The starting design was an antibody Fv directed at ClpS 2, an ATP-dependent Clp protease adapter protein from Alphaproteobacteria. Its heavy chain (HC) and light chain (LC) are each numbered sequentially, as is the target. All structures, and all gains, losses and ties in binding, were computed rather than measured.

Target: MPEITTKPRTKVKPQTERPKLYKVILINDDFTPREFVVTVLKGEFKLSEDQAHRIMITAHRRGVCVVAVFTKDVAETKATRATDAGKAKGYPLLFTTEPEE

Starting design: VH: EVQLQESGPSLVKPSQTLSLTCSVTGDSVTSLGWSWIRKFPGNKLEYMGYINVDGDTGYHPSLKSRISITRDTSKNQHYLQLSSVTTEDTATYYCANILGTYWGEGTLVTVSA VL: DIVLTQSPATLSVTPGDSVSLSCRASQSVNKMLHWYQQKSHESPRLLIKYAKIRVSGIPSRFSGSGSGTDFTLSINSVETEDFGMYFCQQALAFPYTFGGGTKLEIK

Folding the sequences together gives this model.
Amino acid sequence: MPEITTKPRTKVKPQTERPKLYKVILINDDFTPREFVVTVLKGEFKLSEDQAHRIMITAHRRGVCVVAVFTKDVAETKATRATDAGKAKGYPLLFTTEPEE
Amino acid sequence: EVQLQESGPSLVKPSQTLSLTCSVTGDSVTSLGWSWIRKFPGNKLEYMGYINVDGDTGYHPSLKSRISITRDTSKNQHYLQLSSVTTEDTATYYCANILGTYWGEGTLVTVSA
Amino acid sequence: DIVLTQSPATLSVTPGDSVSLSCRASQSVNKMLHWYQQKSHESPRLLIKYAKIRVSGIPSRFSGSGSGTDFTLSINSVETEDFGMYFCQQALAFPYTFGGGTKLEIK
């Protein structure tokens, strides 16, 4: 008895060819000193001073700002290290990640 | 290596002020934020409060009228004061950094008449 | 205050068993959830930070997962030195709060 299988949908979901990218997002807070935020942005994300200031100002005005985009593991590592840098000093500095697109 | 050591009385009478010292070695007391955490009988933990690198503090709301966290940079120490204690303040008191990677050994404080 | 509810309260196992400990938050804490171990007469020991990041020096048999309100600490092949209390702690919103703990004990 021939079995008609239009598509073998029993397979594991298709894997895309390219790695999925993740945004690192700075969350605004009113307590972390601005100079410290800029320092972390420059040091962890290798941003210029102008880039770091623009991100800090955007997060202040809009509540959040995308800092950079990386592969999942890199984005999570950098967000964690940046958040730790603030928490170690008792600042509520927060960086999160989410998928791009 | 950062090390923390609590010191202070093991017995305090009700209505008195509990005063504890955390001595920091291996780093400056101004390099990190510091916290006090206590563990009650029955294994319940309470985050009492913190002091950040700028000297700003945050206190648990239930303790805010009674708690003070301070530091002394010349002695490389930070301190907990808890006023008007009752038997319900009997606990093991720990000092730690805010990240929770360094902890003191803890000191049992009993509040009893 | 954000309430963290840990379950089960007690978990009795034989060395070599694999186990999972649950922590539920009363509201989202994003990934700002830490796991501590505390053995009798010792200070708490940070195991996992930010839900899934193992602290340096912590054995690879410990792992964490979850985000938002549901979090799990997994111990693959429990060893005799793993028995003790396990606490979750949220670090998103002050006052930071701890769960009530799970006691991991020998069967």
């Amino acid at each position: 008895m021939p079995e008609i299988t239009t598509k073998p949908r029993t397979k594991v979901k298709p894997q895309t060819e390219r790695p999925k990218l993740y945004k690192v997002i700075l969350i605004n807070d009113d307590f972390t000193p601005r100079e410290f935020v800029v320092t972390v942005l420059k040091g962890e994300f290798k941003l210029s001073e102008d880039q770091a200031h623009r991100i800090m100002i955007t997060a202040h005005r809009r509540g959040v700002c995308v800092v950079a985009v990386f592969t999942k593991d890199v984005a999570e590592t950098k967000a964690t290290r940046a958040t730790d840098a603030g928490k170690a000093k008792g600042y509520p500095l927060l960086f999160t990640t989410e998928p791009e697109e | 290596e950062v090390q923390l050591q609590e010191s202070g009385p093991s017995l305090v009478k009700p209505s008195q002020t509990l005063s504890l010292t955390c001595s920091v070695t291996g780093d400056s007391v101004t390099s990190l934020g510091w916290s006090w955490i206590r563990k009650f009988p029955g294994n319940k933990l309470e985050y009492m409060g913190y002091i950040n690198v700028d000297g700003d503090t945050g206190y648990h709301p239930s303790l805010k009228s009674r708690i003070s966290i301070t530091r002394d940079t010349s002695k490389n120490q930070h301190y907990l004061q808890l006023s008007s204690v009752t038997t319900e303040d009997t606990a093991t008191y720990y000092c730690a950094n805010i990240l929770g990677t360094y902890w003191g050994e803890g000191t049992l404080v009993t509040v009893s008449a | 205050d954000i309430v963290l509810t840990q379950s089960p309260a007690t978990l009795s196992v034989t060395p070599g068993d694999s186990v999972s400990l649950s922590c539920r938050a009363s509201q989202s804490v994003n990934k700002m959830l830490h796991w501590y171990q505390q053995k009798s007469h010792e200070s708490p020991r940070l195991l996992i930070k930010y839900a899934k990041i193992r602290v340096s020096g912590i054995p690879s048999r410990f792992s964490g997962s979850g985000s938002g309100t549901d979090f799990t600490l997994s111990i693959n092949s429990v060893e005799t030195e793993d028995f003790g209390m396990y606490f979750c702690q949220q670090a998103l919103a002050f006052p930071y709060t701890f769960g009530g703990g799970t006691k991991l004990e020998i069967k």

The Fv lay along a target helix and the loop following it. The LC faced target Glu76, Thr80, Thr83, Asp84 and Lys87 on the helix and reached Leu94. The HC covered the helix end and loop, forming backbone hydrogen bonds with target Ala88 and Lys89 and packing against Gly90 and Tyr91.

The first trial was HC Ile98→Val: a better binder by prediction. In CDR-H3, isoleucine had only grazed target Lys87 and Gly90, whereas valine packed against Gly90. The shorter branched side chain may have let the loops settle closer. This variant became the current lead.

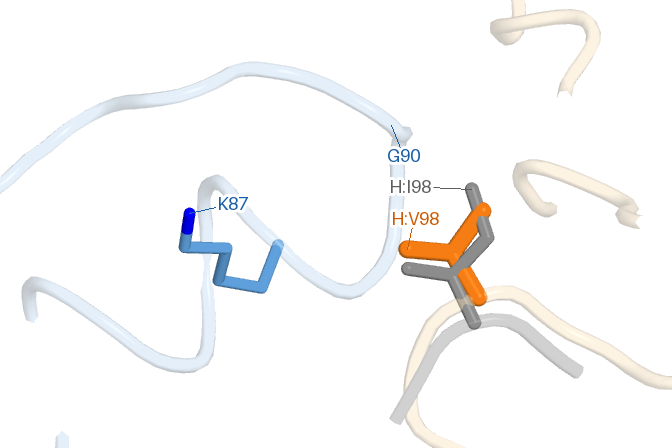
HC Ile98→Val near target Lys87 and Gly90, with the old side chain gray, the new one orange and target residues blue. The close-ups each come from a single predicted structure, whose polar contacts are dashed; the text goes by what most predictions agree on, which may be fewer bonds.

HC Val53→Glu/LC Ala91→Asp left the Fv a weaker predicted binder, and neither mutation was kept. HC Glu53 retained valine's contacts and added a salt bridge to target Lys89 and a hydrogen bond to Tyr91. LC Asp91 replaced a backbone hydrogen bond to target Lys87 with packing and a salt bridge. HC Ser31 gained a backbone hydrogen bond to target Lys89, while HC Asp54 lost its bond to Tyr91. The cost of desolvating two carboxylates may have outweighed the new pairings.

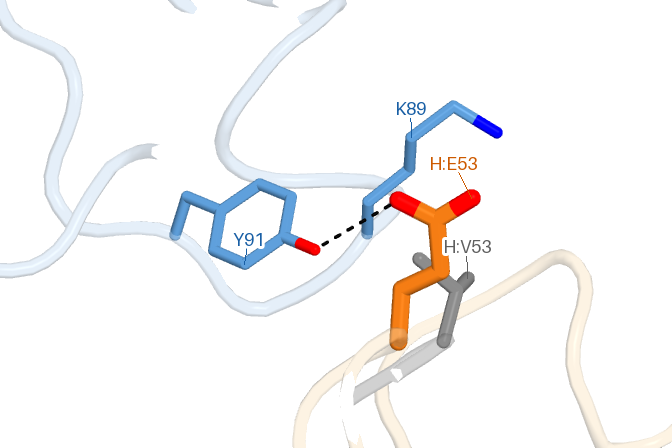
HC Val53→Glu with target Lys89 and Tyr91.

As a result of HC Leu99→Pro/LC Tyr50→His, much of the predicted affinity was lost. HC Leu99 had packed against target Lys87 and Ala88, and LC Tyr50 had covered Thr80, Thr83 and Asp84, hydrogen-bonding to the last. The Fv adopted another pose, with the proline on target Pro92 and the histidine on Ile27 and Leu94. Removing both helix contacts probably favored the shift, and the pair was discarded.

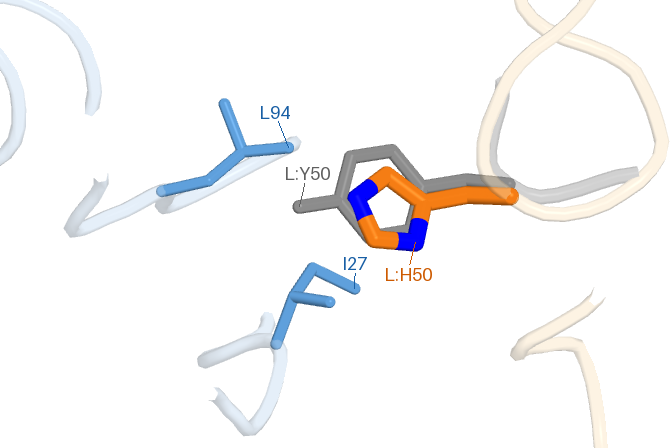
LC Tyr50→His with target Ile27 and Leu94, the old binder superposed on the new pose.

Next came HC Leu99→Thr/LC Val55→Glu: essentially no change in predicted binding. The pose nevertheless differed, and HC Thr99 lay against target Pro92 instead of Lys87 and Ala88. Neither residue at LC position 55 made a stable contact. The tie therefore did not show that threonine could do leucine's job in the original pose. The current lead was retained.

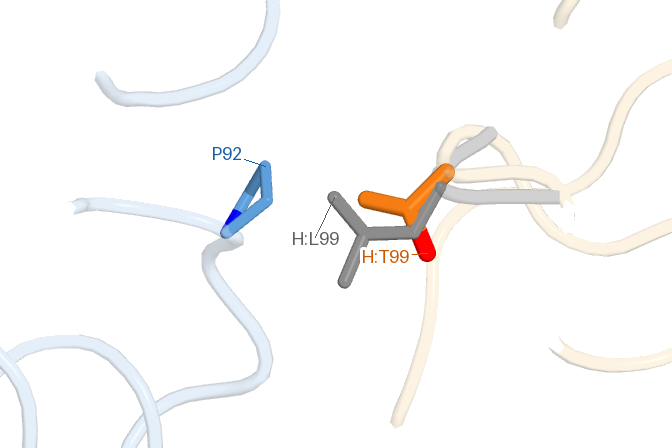
HC Leu99→Thr with target Pro92, the old binder superposed on the new pose.

LC Lys49→Pro/Lys52→Thr left the Fv a far weaker binder in the model, with no reliable pose. Framework Lys49 had formed a salt bridge with target Asp84, and CDR-L2 Lys52 another with Glu76. The discarded pair removed both positive charges from this acidic face, and proline may also have distorted the framework.

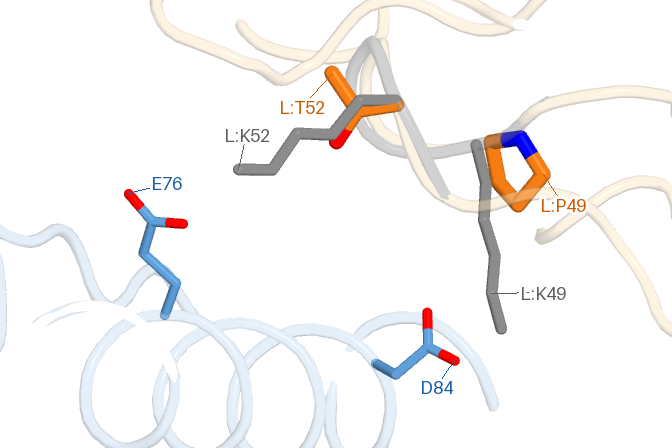
LC Lys49→Pro/Lys52→Thr with target Glu76 and Asp84, the variant superposed on the earlier pose.

With LC Asn30→Leu/Met32→Gln, predicted affinity was gained, and the variant became the current lead. In CDR-L1, Asn30 had brushed target Thr96, and leucine brushed both Leu94 and Thr96. Gln32 kept methionine's packing against target Leu94 but not Thr83, and LC Tyr96 lost a hydrogen bond to target Lys87. These contacts did not explain the gain.

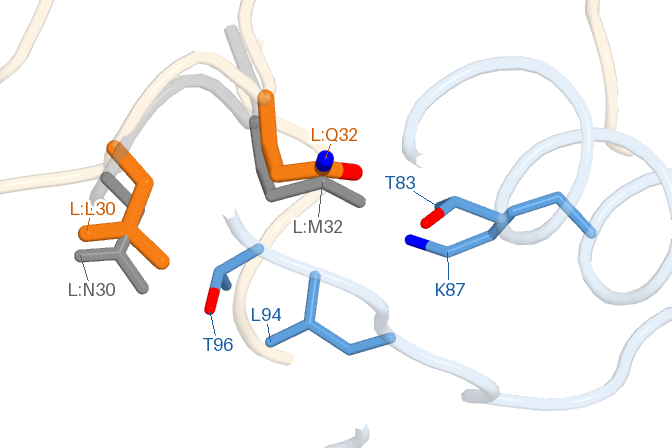
LC Asn30→Leu/Met32→Gln with target Thr83, Lys87, Leu94 and Thr96.

The following trial was HC Leu99→Trp/LC Leu30→Phe: a much worse predicted binder, which could not be placed with confidence. HC Leu99 had rested against target Asp84, Lys87 and Ala88, while LC Leu30 was peripheral. An indole may have been too bulky against the helix, although the phenylalanine could also have contributed. Both leucines stayed.

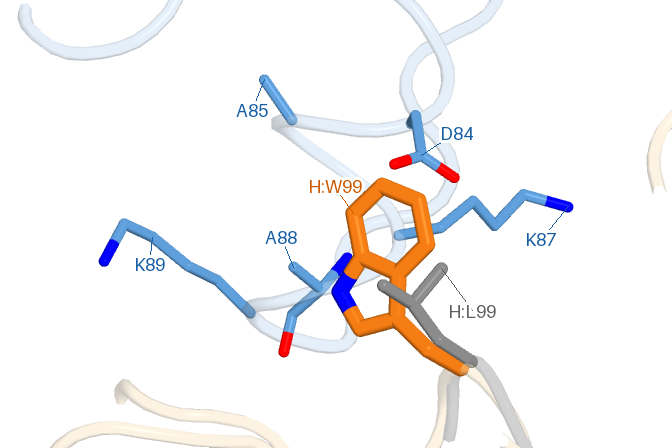
HC Leu99→Trp with target Asp84, Ala85, Lys87, Ala88 and Lys89, the variant superposed on the earlier pose.

LC Tyr96→Thr made the Fv a much weaker predicted binder, without a dependable pose. This CDR-L3 tyrosine had made only slight contact with target Lys87, too little to explain the loss. The position usually lies where HC and LC meet, so the ring may have supported the binding surface. Tyrosine was kept.

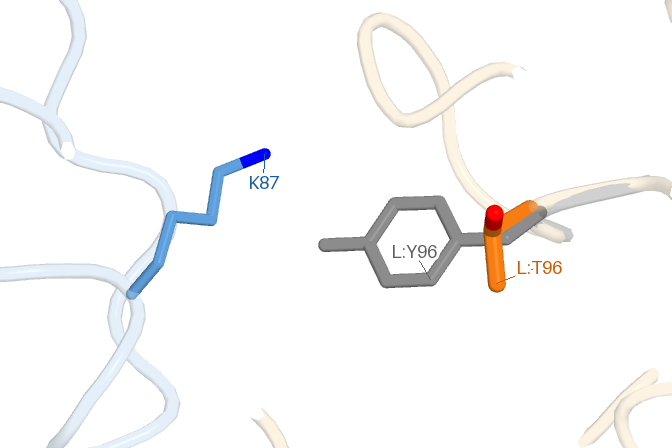
LC Tyr96→Thr with target Lys87, the variant superposed on the earlier pose.

As a result of LC Lys49→His, predicted affinity fell sharply. The salt bridge to target Asp84 disappeared, and in the altered pose histidine only grazed Leu94. Histidine is shorter than lysine and mostly uncharged at neutral pH, so this single mutation suggested that the charge pair helped fix the Fv on the helix. It was not adopted.

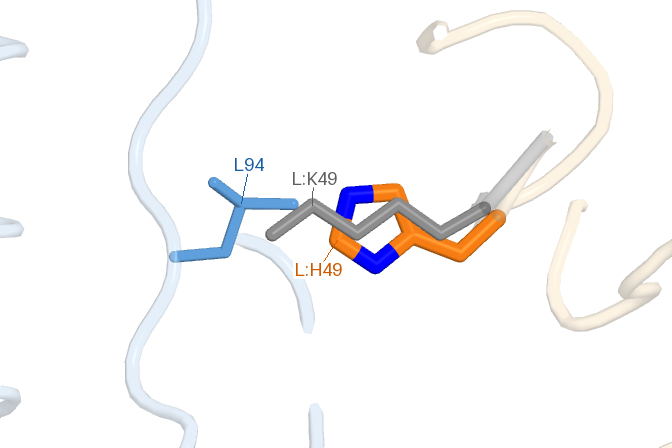
LC Lys49→His with target Leu94, the old binder superposed on the new pose.

Then came HC Asn52→Trp/Asp54→Val: a far worse binder by prediction, lacking any well-defined pose. In CDR-H2, Asn52 had packed against target Gly90, and Asp54 had both packed against and hydrogen-bonded to Tyr91. Tryptophan may have crowded the target loop, and valine could not supply the side-chain hydrogen bond. Neither was carried forward.

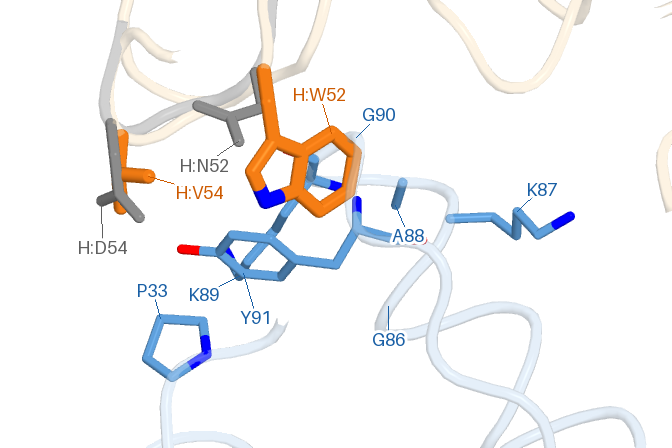
HC Asn52→Trp/Asp54→Val with target Pro33 and Gly86 through Tyr91, the variant superposed on the earlier pose.

HC Tyr50→Gln/LC Ala91→Ser left the Fv a stronger predicted binder and became the current lead. HC Tyr50 had scarcely reached target Gly90, whereas glutamine hydrogen-bonded to its backbone. LC Ser91 bonded to target Lys87 in place of alanine's backbone bond. That lysine also gained packing from HC Val98 and a hydrogen bond from LC His34. Neutral polar groups appeared to suit both sites, although their contributions were not separated.

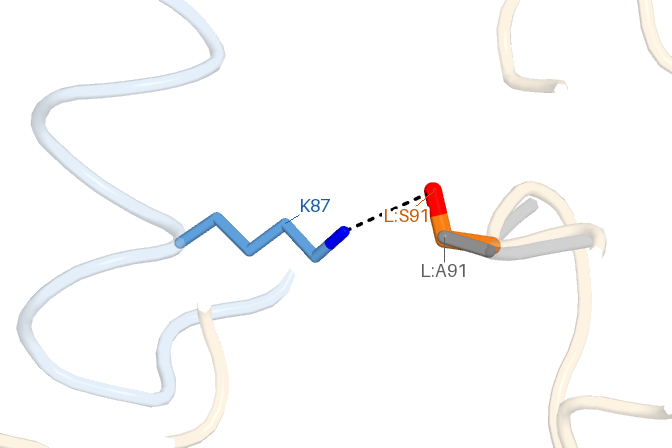
LC Ala91→Ser with target Lys87.

With HC Val53→Trp/LC Lys49→Tyr, predicted affinity was lost by a wide margin, and no credible pose emerged. HC Val53 had packed against target Lys89 and Tyr91 and shared a backbone hydrogen bond with Lys89, an arrangement tryptophan might have crowded. Tyrosine removed the salt bridge to target Asp84, which, judging from the histidine variant, may have been enough alone. The current lead stood.

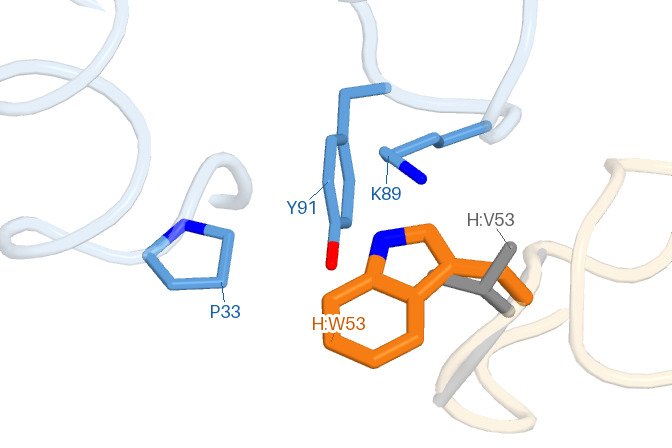
HC Val53→Trp with target Pro33, Lys89 and Tyr91, the variant superposed on the earlier pose.

Another trial combined HC Gly33→Arg/Val53→Ala: a much worse predicted binder, with an uncertain pose. The original residues had formed backbone-to-backbone hydrogen bonds with target Ala88 and Lys89, respectively. So close an approach probably left little room for arginine, while alanine offered less surface to target Lys89 and Tyr91. The pair was dropped.

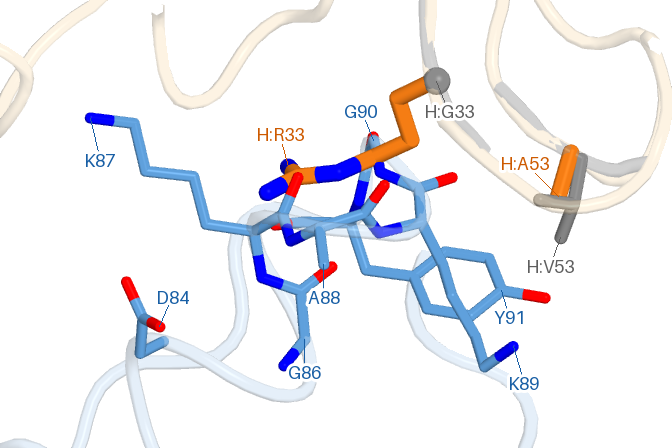
HC Gly33→Arg/Val53→Ala with target Asp84 and Gly86 through Tyr91, the variant superposed on the earlier pose.

LC Ile53→Leu/Ser91→Arg left the Fv a weaker binder in the model and was not kept. Leucine packed against target Thr80 as isoleucine had. LC Arg91 bonded to target Lys87 only through backbone, and that lysine lost its contacts with HC Val98 and LC His34. A long cation beside the lysine was the likelier cause, though it was not tested alone.

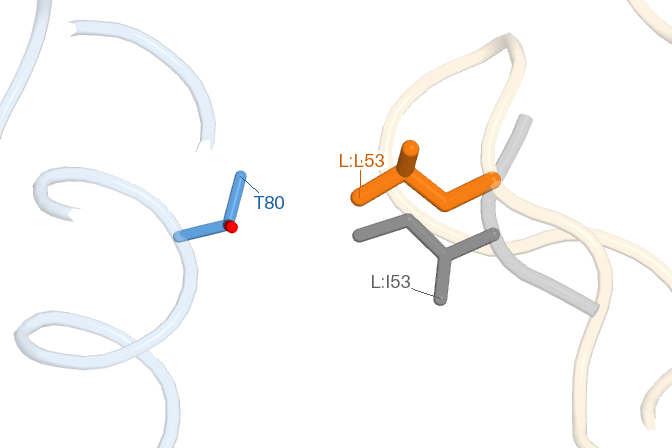
LC Ile53→Leu with target Thr80.

As a result of HC Leu32→Ile/LC His34→Pro, predicted affinity was lost, and the current lead stayed. Either residue at HC position 32 only skimmed target Ala88 and Lys89. Proline gave up histidine's hydrogen bond to target Lys87, and the packing from HC Val98 also vanished. New bonds to that lysine from LC Gln32 and the LC Ser91 backbone apparently did not compensate.

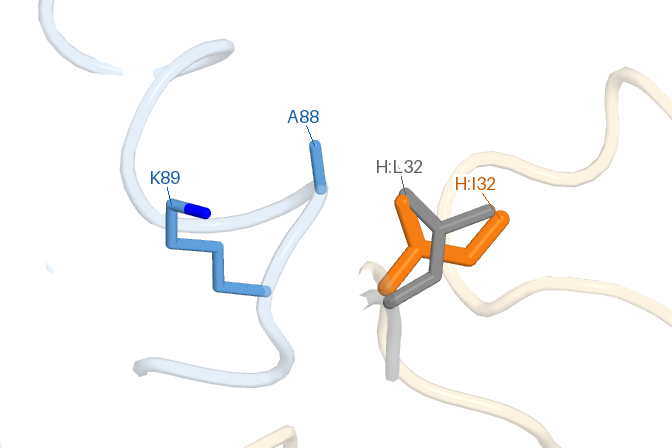
HC Leu32→Ile with target Ala88 and Lys89.

The best design overall carried HC Tyr50→Gln/Ile98→Val and LC Asn30→Leu/Met32→Gln/Ala91→Ser. It was predicted to bind far better than the starting design, with a confidently modelled interface.

Final design: VH: EVQLQESGPSLVKPSQTLSLTCSVTGDSVTSLGWSWIRKFPGNKLEYMGQINVDGDTGYHPSLKSRISITRDTSKNQHYLQLSSVTTEDTATYYCANVLGTYWGEGTLVTVSA VL: DIVLTQSPATLSVTPGDSVSLSCRASQSVLKQLHWYQQKSHESPRLLIKYAKIRVSGIPSRFSGSGSGTDFTLSINSVETEDFGMYFCQQSLAFPYTFGGGTKLEIK

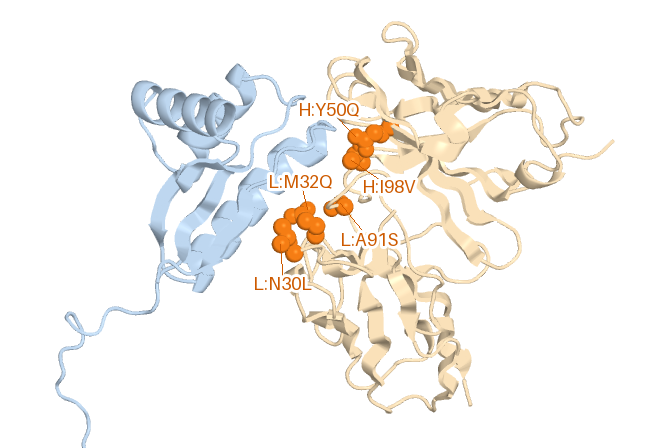
The final complex, with the target pale blue, the binder pale orange and side chains that differ from the start as orange spheres.

Taken together, the predictions favored positive charges facing the acidic side of the target helix, with LC Lys49 at Asp84 the best supported and LC Lys52 at Glu76. They favored an aromatic hydrogen-bonding residue (LC Tyr50) and medium aliphatic ones (LC Ile53, HC Leu99) along target Thr80 to Ala88. Target Lys87 was best surrounded by neutral polar LC His34 and Ser91 and compact HC Val98, with LC Tyr96 retained nearby. At the helix end and loop, the preferred arrangement had HC Gly33 and Val53 pairing with the target backbone, HC Gln50 and Asn52 at Gly90, and HC Asp54 at Tyr91.

The predictions disfavored removing the LC Lys49 charge or the LC Tyr96 ring. On the weaker evidence of paired mutations, they also argued against bulky residues at HC positions 33, 52, 53 and 99, either charge at LC position 91, and proline at contact positions.